# Shaping a minibinder against Cryptosporidium acylphosphatase

The binder covers a patch of Cryptosporidium acylphosphatase where a helix lies beside the strand that ends the chain. Hydrophobic side chains line this surface, with charged and polar ones around them. The binder, an 81-residue miniprotein, meets it with its first helix and part of its sheet.

Target sequence: MLRCEFEVFGKVQGVSFRKYTFLKANELDIFGWCKNTSSGTVIGELEGDEDSVLKMIDFLKKEGSPGSVINKCVVSNSQTVTEHVFDSFRIKM

Starting binder sequence: MPTDEQILRALREALDFATEYMLSKAKRKKYRKVAMRLEIRREGDDYVFTAYLRFSRGGREEDVPLTLRLYGSGDAELYAN

This is the structural model for those sequences.
């Protein structure tokens, strides 16, 4: 399994970005969380099968929600893990 | 304790997310029948909204609880499993 952190920059708040992130994460069996920041970005963590995490990152970089404009997605602190830390994908509001 | 406004907003969000989750999953997995039951519980100062989503196709059924927890602070979390 892979675990990593992300931050998405652009027009990503007030455009249902967290909702579509949640739906995609559940589609791919990704655990973790996402949250709006006071800086106007969306941050979170992803945990899951490596192929699924890479697909999830691709979604965050290229697609997002219908109303969103993604300027940049920074992925950091990637690590290979053997056990889950998360038990679901959570939207923190 | 959350305010009445916070509780009503959380309810609307829970239903919106549950509806979108049902539509997305039913289309993706080609389920033919979907049903929802909503429960609202108070746990201490928190309010817990659980949408129990049932999907079916032929003789197969899948049950998914989708939960929105509204904390006493006014913060909230939403998840499915």
């Amino acid at each position: 399994m892979l675990r990593c952190e992300f931050e998405v920059f652009g027009k990503v708040q007030g455009v249902s970005f967290r909702k579509y992130t949640f739906l995609k994460a559940n589609e791919l069996d990704i655990f973790g969380w996402c949250k709006n920041t006071s800086s106007g970005t969306v941050i979170g963590e992803l945990e899951g099968d490596e192929d699924s995490v890479l697909k999830m990152i691709d979604f965050l970089k290229k697609e997002g929600s219908p109303g969103s404009v993604i300027n940049k997605c920074v992925v950091s602190n990637s690590q290979t893990v053997t056990e889950h830390v998360f038990d679901s994908f959570r939207i923190k509001m | 304790m959350p305010t009445d406004e916070q509780i009503l907003r959380a309810l609307r969000e829970a239903l919106d997310f549950a509806t979108e989750y049902m539509l997305s999953k039913a289309k993706r997995k080609k389920y033919r029948k979907v049903a929802m039951r909503l429960e609202i519980r108070r746990e201490g100062d928190d309010y817990v909204f659980t949408a129990y989503l049932r999907f079916s196709r032929g003789g197969r059924e899948e049950d998914v609880p989708l939960t929105l927890r509204l904390y006493g602070s006014g913060d909230a979390e939403l998840y499915a499993n």

Every complex here is a computer model, and every binding outcome is a prediction drawn from such models, not a measurement. Each candidate adds one mutation to the incumbent, the best design so far, and is compared with it.

## The binder's first helix

In the starting design, binder Arg28 rests against Glu27 on the target's helix. Arg28His: keep or toss, as far as binding goes?

Result: Toss; predicted binding worsens. His28 makes no lasting contact with the target, and binder Tyr21 loses touch with target Asn26. Histidine is probably too short to reach the glutamate.

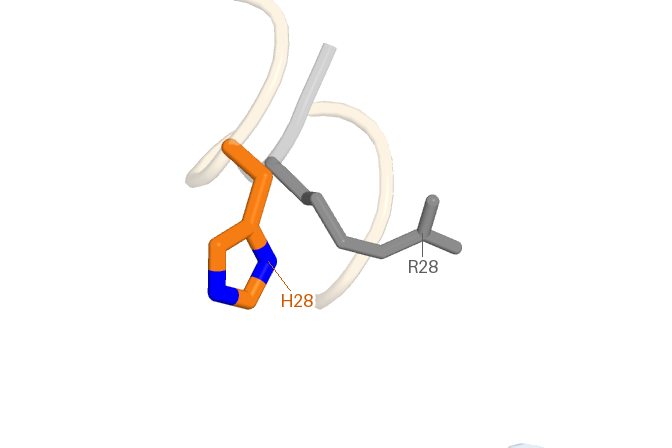
Arg28His, with the old side chain in gray and the new in orange; target residues, blue in these close-ups, are too distant to appear here. In every panel, a dashed line is a polar contact in that particular model; a bond that most other predictions lack is treated as absent in the text.

Binder Phe17 lies against target Lys19, Phe22 and Ile91, spanning helix and strand. Does Phe17Tyr leave binding unchanged?

Result: No, predicted binding goes up sharply, and this candidate becomes the incumbent. Tyr17 keeps those partners and also reaches target Met93, which binder Leu68 no longer touches. The hydroxyl plausibly extends the side chain toward the strand while the ring preserves the hydrophobic packing.

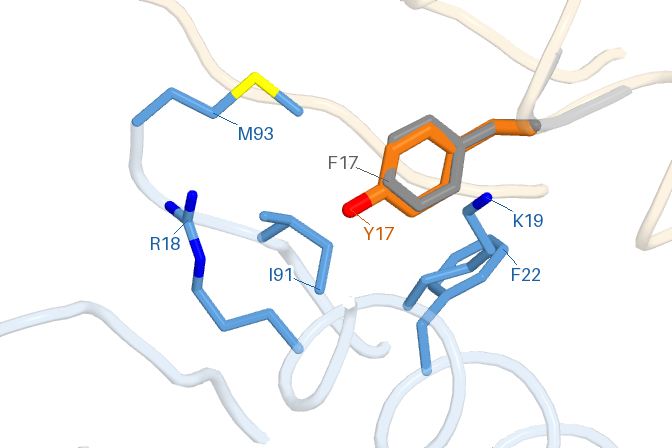
Phe17Tyr beside target Arg18, Lys19, Phe22, Ile91 and Met93.

## Helix and sheet on either side of the patch

Leu66, on the binder's third strand, touches target Phe22. With Leu66Val, would you expect a stronger or weaker binder?

Result: Neither; the prediction is comparable, so Leu66 stays. The shorter valine has no steady hold on the target, and binder Tyr21 slips off target Leu23, but binder Ala80 now meets Phe22. Leucine's contact seems dispensable, or easily made up for.

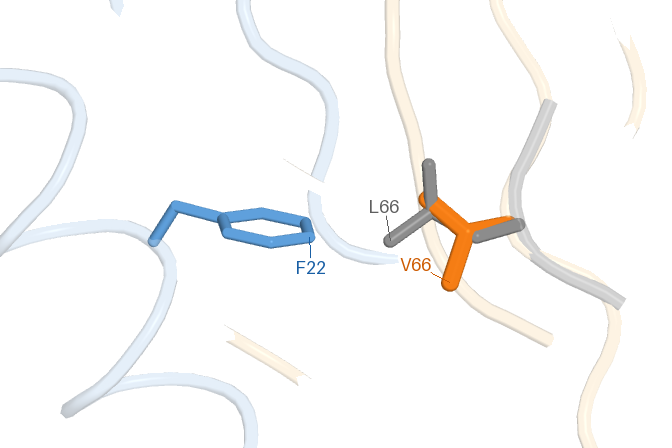
Leu66Val near target Phe22.

Back on the first helix, binder Ser24 only grazes target Leu23. Should Ser24Tyr be kept or tossed?

Result: Toss; modelled binding worsens. Yet Tyr24 packs against target Leu23 and Glu27 and hydrogen-bonds to the latter. Binder Arg28 also gains a salt bridge with Glu27, while binder Glu77 and Ala80 meet target Lys92 and Phe22, respectively. These gains do not explain the outcome, and they show that a busier interface need not be predicted to bind better.

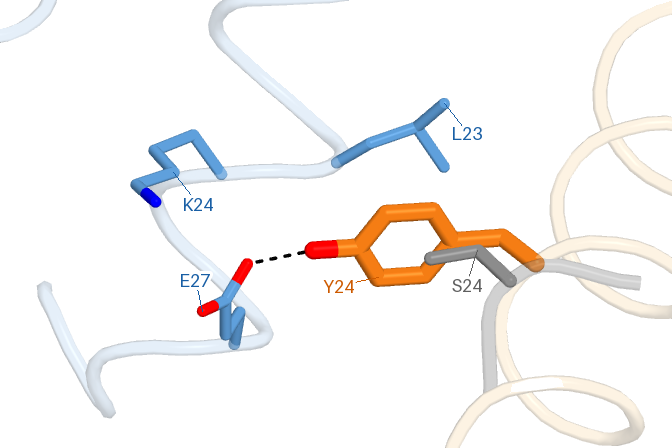
Ser24Tyr with target Leu23, Lys24 and Glu27.

Tyr79, on the binder's fourth strand, lies over target Ser88 and Arg90. Is binding unchanged by Tyr79Val?

Result: No, predicted binding drops steeply. Val79 still touches Arg90 but not Ser88, and the salt bridge from binder Glu77 to Arg90 disappears. New packing by binder Leu68, Glu77 and Ala80 does not make up for it. The broad ring may hold the arginine in place for its acidic partner, which a small valine would do poorly.

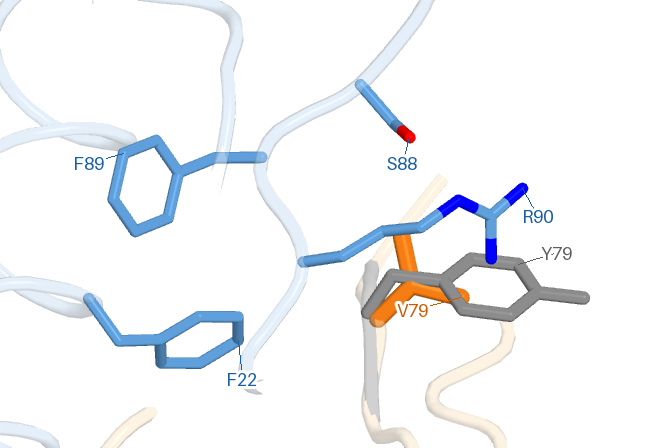
Tyr79Val with target Phe22, Ser88, Phe89 and Arg90.

## Where helix faces helix

Binder Tyr21 covers target Phe22, Leu23 and Asn26. Would Tyr21Leu make a stronger or a weaker binder?

Result: Weaker, by prediction. Leu21 retains only Leu23, although binder Ala80 picks up Phe22. Leucine is hydrophobic too, but it apparently lacks the breadth to span this stretch of the target's helix.

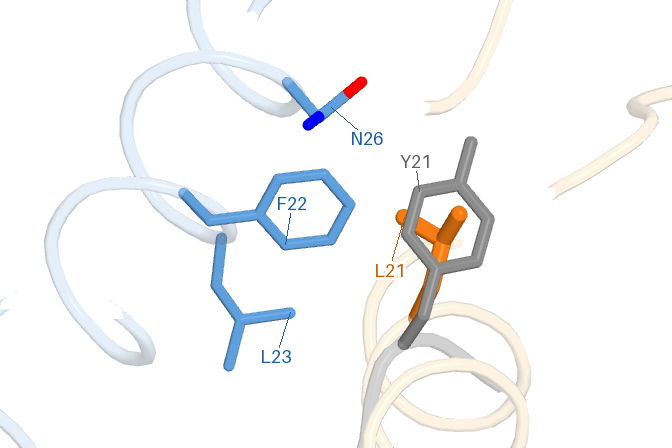
Tyr21Leu facing target Phe22, Leu23 and Asn26.

Next door, binder Glu20 leans on target Lys19 without forming a salt bridge. Glu20Ala: keep or toss?

Result: Keep; predicted binding improves, and the new incumbent carries both Tyr17 and Ala20. The alanine sits against target Lys19 and Leu23, while binder Ser24 settles on Leu23 and binder Glu13 reaches target Met93. A small, nonpolar side chain that favors helices probably lets the surfaces fit more snugly than an unpaired carboxylate does.

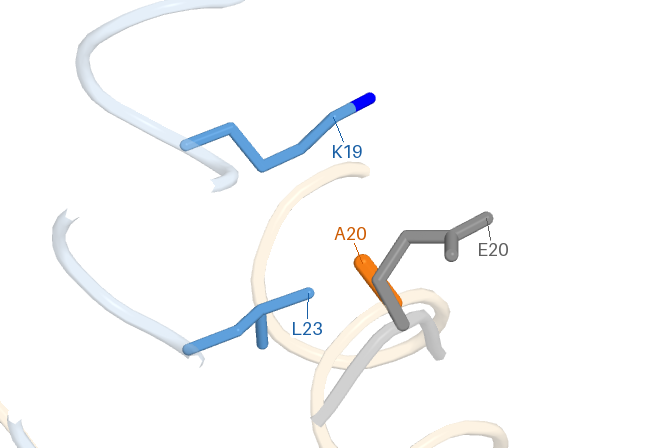
Glu20Ala next to target Lys19 and Leu23.

In this incumbent, binder Tyr21 contacts target Phe22 and Asn26. Does Tyr21Phe, which removes its hydroxyl, leave binding as it is?

Result: Yes, predicted binding is essentially unchanged, and Tyr21 remains. Phe21 covers both of those target residues and Leu23 as well. Set beside the leucine result, this suggests that the ring matters here and the hydroxyl is optional.

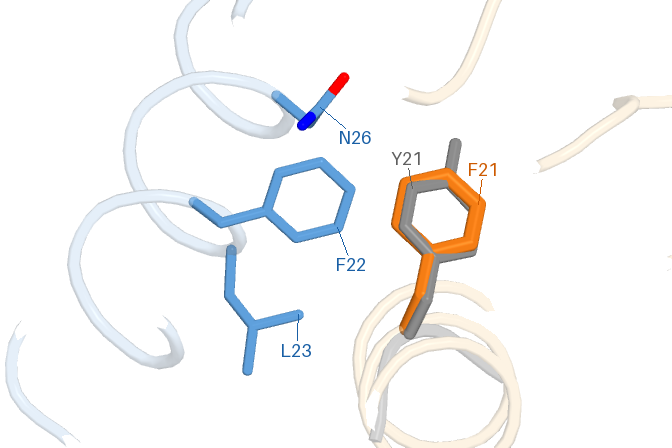
Tyr21Phe facing target Phe22, Leu23 and Asn26.

Binder Arg28 still rests on target Glu27. If Arg28Lys swaps one positive side chain for another, is the binder stronger or weaker?

Result: Weaker in the model. Lys28 keeps the contact and even forms a salt bridge with Glu27, so the contacts offer no explanation. With histidine also faring worse, the preference may be for arginine's long reach and flat guanidinium group, beyond its charge alone.

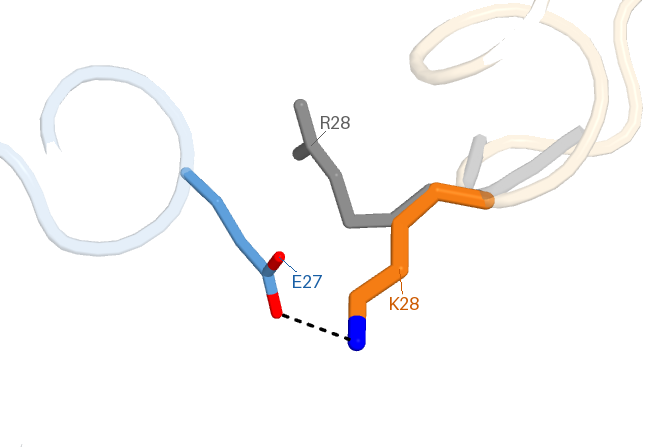
Arg28Lys with target Glu27.

## Across the binder's sheet

Binder Leu66, in contact with target Phe22, next changes to its isomer. Is Leu66Ile one to keep or to toss?

Result: Either; predicted binding is hardly affected, so the incumbent stands. Ile66 merely brushes Phe22. As with valine, loosening this contact costs little, which suggests that the position plays a supporting role.

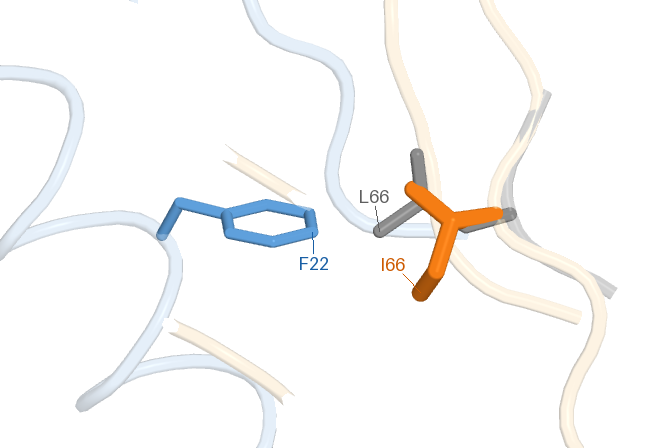
Leu66Ile near target Phe22.

Binder Asp75, on the fourth strand, is in marginal contact with target Met93. Does Asp75Glu leave binding unchanged?

Result: Yes, the prediction is about the same, and Asp75 stays. Glu75 likewise only skims Met93. The extra methylene keeps the charge and seems to bring no new partner within reach.

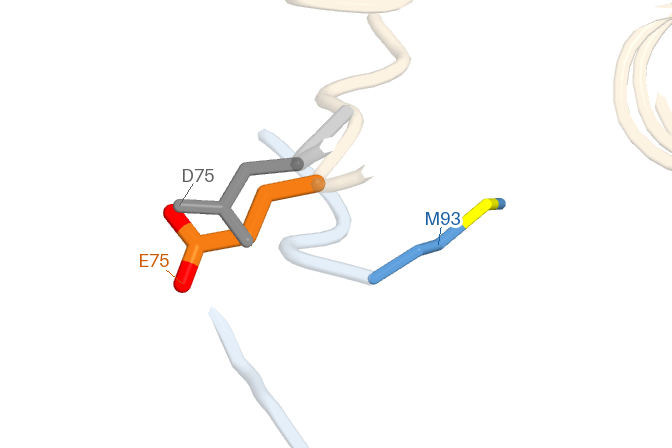
Asp75Glu near target Met93.

Glu39, on the binder's first strand, has no persistent contact with the target. Would you call Glu39Ala stronger or weaker?

Result: Neither; computed binding is comparable, and the mutation is not adopted. Ala39 is also clear of the target, so the lost charge probably has little bearing on the interface.

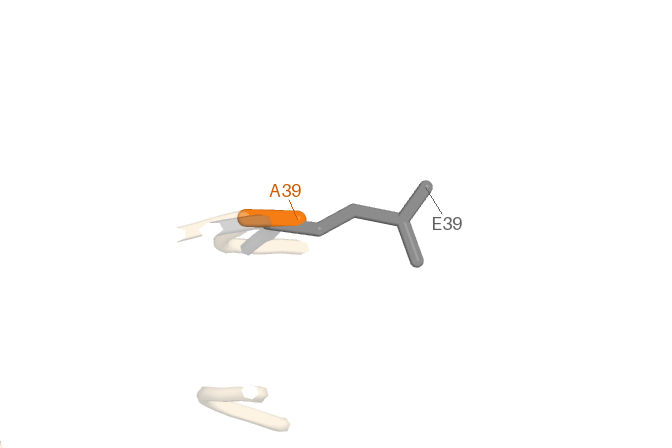
Glu39Ala, with no target residue near enough to draw.

Ser56, on the binder's second strand, also lacks a stable target contact. Keep or toss Ser56Ala?

Result: Either; predicted binding is about level, and Ser56 remains. The alanine finds no partner on the target, and removing a hydroxyl away from the interface appears to matter little.

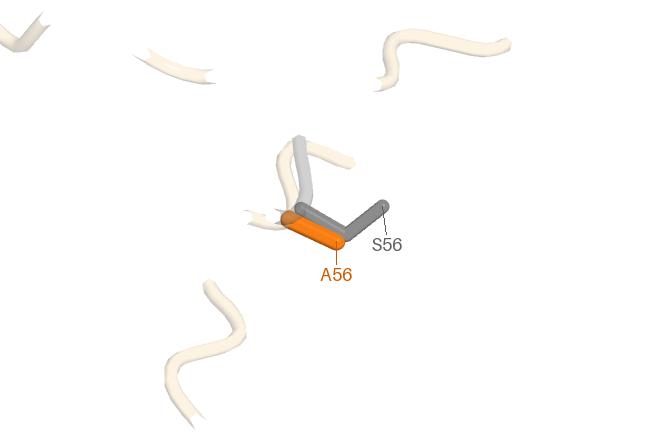
Ser56Ala, with no target residue close enough to show.

Binder Leu78 packs against target Phe22, Ile91 and Met93, and its backbone hydrogen-bonds to that of Ile91, pairing the two proteins' strands. Does Leu78Met leave binding unchanged?

Result: No, predicted binding falls a long way. Met78 preserves the backbone bond and the Met93 contact but loses its packing with Phe22 and Ile91, and binder Glu13 comes away from Met93. A slender, flexible chain probably fills this hydrophobic space less well than a branched one.

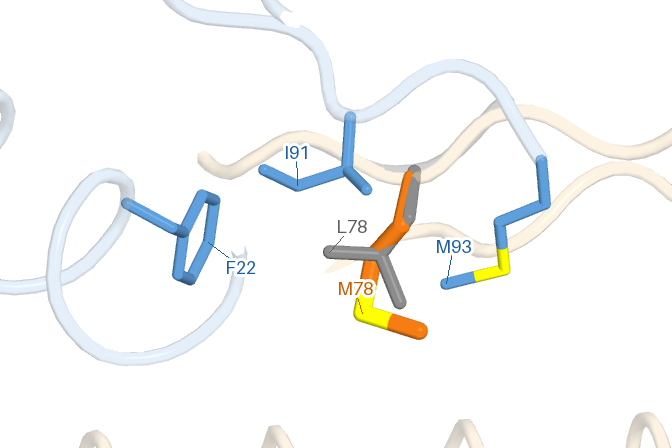
Leu78Met among target Phe22, Ile91 and Met93.

Starting again from binder Leu78 and the same contacts, would Leu78Ile give a stronger or weaker binder?

Result: Neither; it is predicted to be comparable, and leucine stays. Ile78 holds target Phe22, Met93 and the backbone bond, though it stops packing against Ile91 and binder Ala76 stops packing against Met93. Isoleucine reaches Phe22 where methionine does not, which may be the difference that counts.

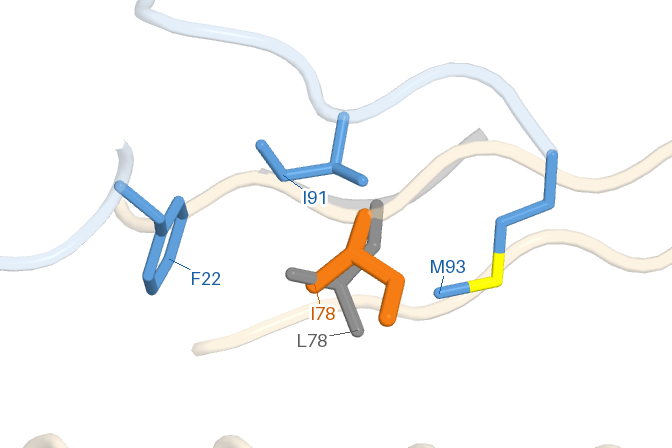
Leu78Ile among target Phe22, Ile91 and Met93.

## Around the target's Phe22 and Lys19

Binder Tyr21 lies across target Phe22 and Asn26. Tyr21Ile: keep or toss?

Result: Toss; predicted binding is much worse. Ile21 touches only Phe22. Like leucine, it lacks a ring and misses Asn26, and its branching close to the backbone is less suited to a helix, which may account for the larger penalty.

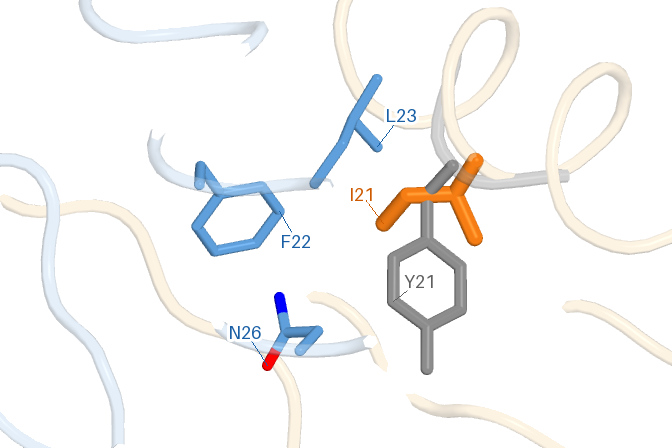
Tyr21Ile facing target Phe22, Leu23 and Asn26.

Binder Ala80 has only glancing contact with target Phe22, Asn26 and Ser88. Does the bulkier Ala80Ile leave binding unchanged?

Result: Yes, modelled binding is much the same, so Ala80 is retained. Ile80 packs against Phe22, but binder Tyr21 loses Phe22 and Asn26, and binder Tyr79 loses Ser88. The added bulk seems to displace neighboring contacts, offsetting whatever it gains.

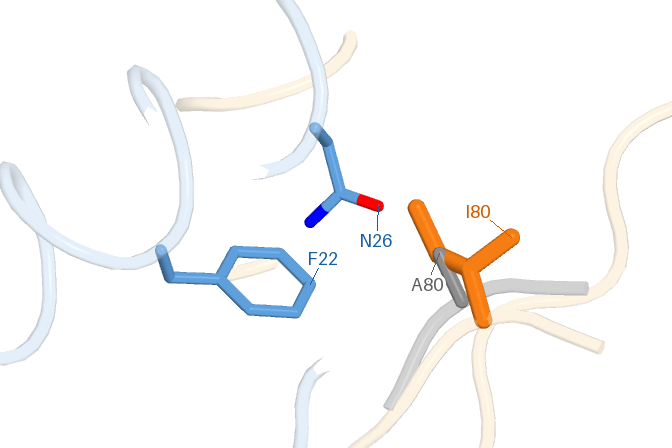
Ala80Ile beside target Phe22 and Asn26.

Binder Leu78 sits among target Phe22, Ile91 and Met93. If Leu78Lys were made, would the binder be stronger or weaker?

Result: Far weaker, by prediction. The model gives no trustworthy placement of this binder, so its contacts cannot be read. A likely cause is the cost of burying a charge among hydrophobic groups, made worse by a chain that, like methionine's, is unbranched.

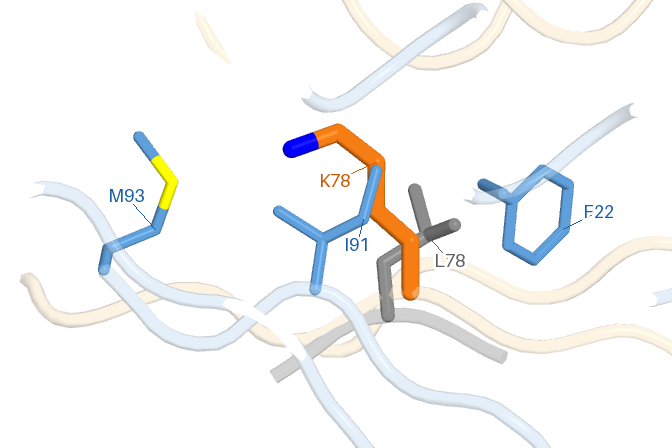
Leu78Lys with target Phe22, Ile91 and Met93, in an uncertain pose.

Binder Asp16 forms a salt bridge with target Lys19. Would you keep or toss Asp16Asn?

Result: Either; predicted binding barely moves, and Asp16 stays. Asn16 hydrogen-bonds to the same lysine, so a neutral polar partner appears to serve about as well as a charged one.

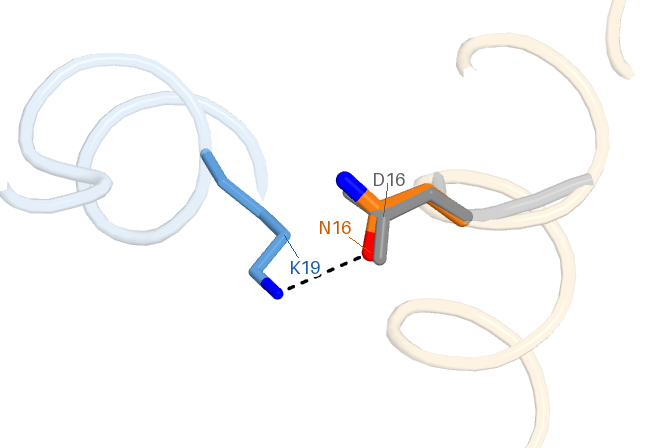
Asp16Asn with target Lys19.

## What this target wants

The best design carries Phe17Tyr and Glu20Ala. Its interface is modelled with confidence, and it is predicted to bind far better than the starting design.

Final binder sequence: MPTDEQILRALREALDYATAYMLSKAKRKKYRKVAMRLEIRREGDDYVFTAYLRFSRGGREEDVPLTLRLYGSGDAELYAN

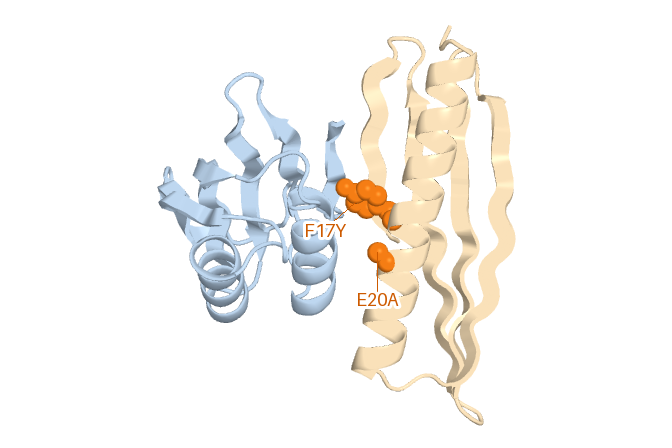
The whole final complex, with the target in pale blue, the binder in pale orange and the mutated side chains as orange spheres.

The predictions favor a binder that covers the target's Phe22, Ile91 and Met93 while pairing with its terminal strand, here through the backbones of binder Ala76 and Leu78. On that binder strand, position 78 calls for a branched hydrophobic side chain, leucine or isoleucine. Position 79 does much better with tyrosine than valine, lying over target Arg90 beside the salt bridge from binder Glu77.

On the binder's helix, they favor tyrosine at 17 to span the target's helix and strand, a small alanine at 20 against target Lys19 and Leu23, an aromatic ring at 21, and arginine at 28 near target Glu27. Binder positions 16, 39, 56, 66, 75 and 80 tolerate the substitutions tried, without gaining from them.

The changes predicted to weaken binding, and so best avoided, are methionine or lysine at binder position 78, valine at 79, leucine or isoleucine at 21, histidine or lysine at 28, and a bulky tyrosine at 24. Extra contacts around target Glu27, even a salt bridge, are no guarantee of better predicted binding.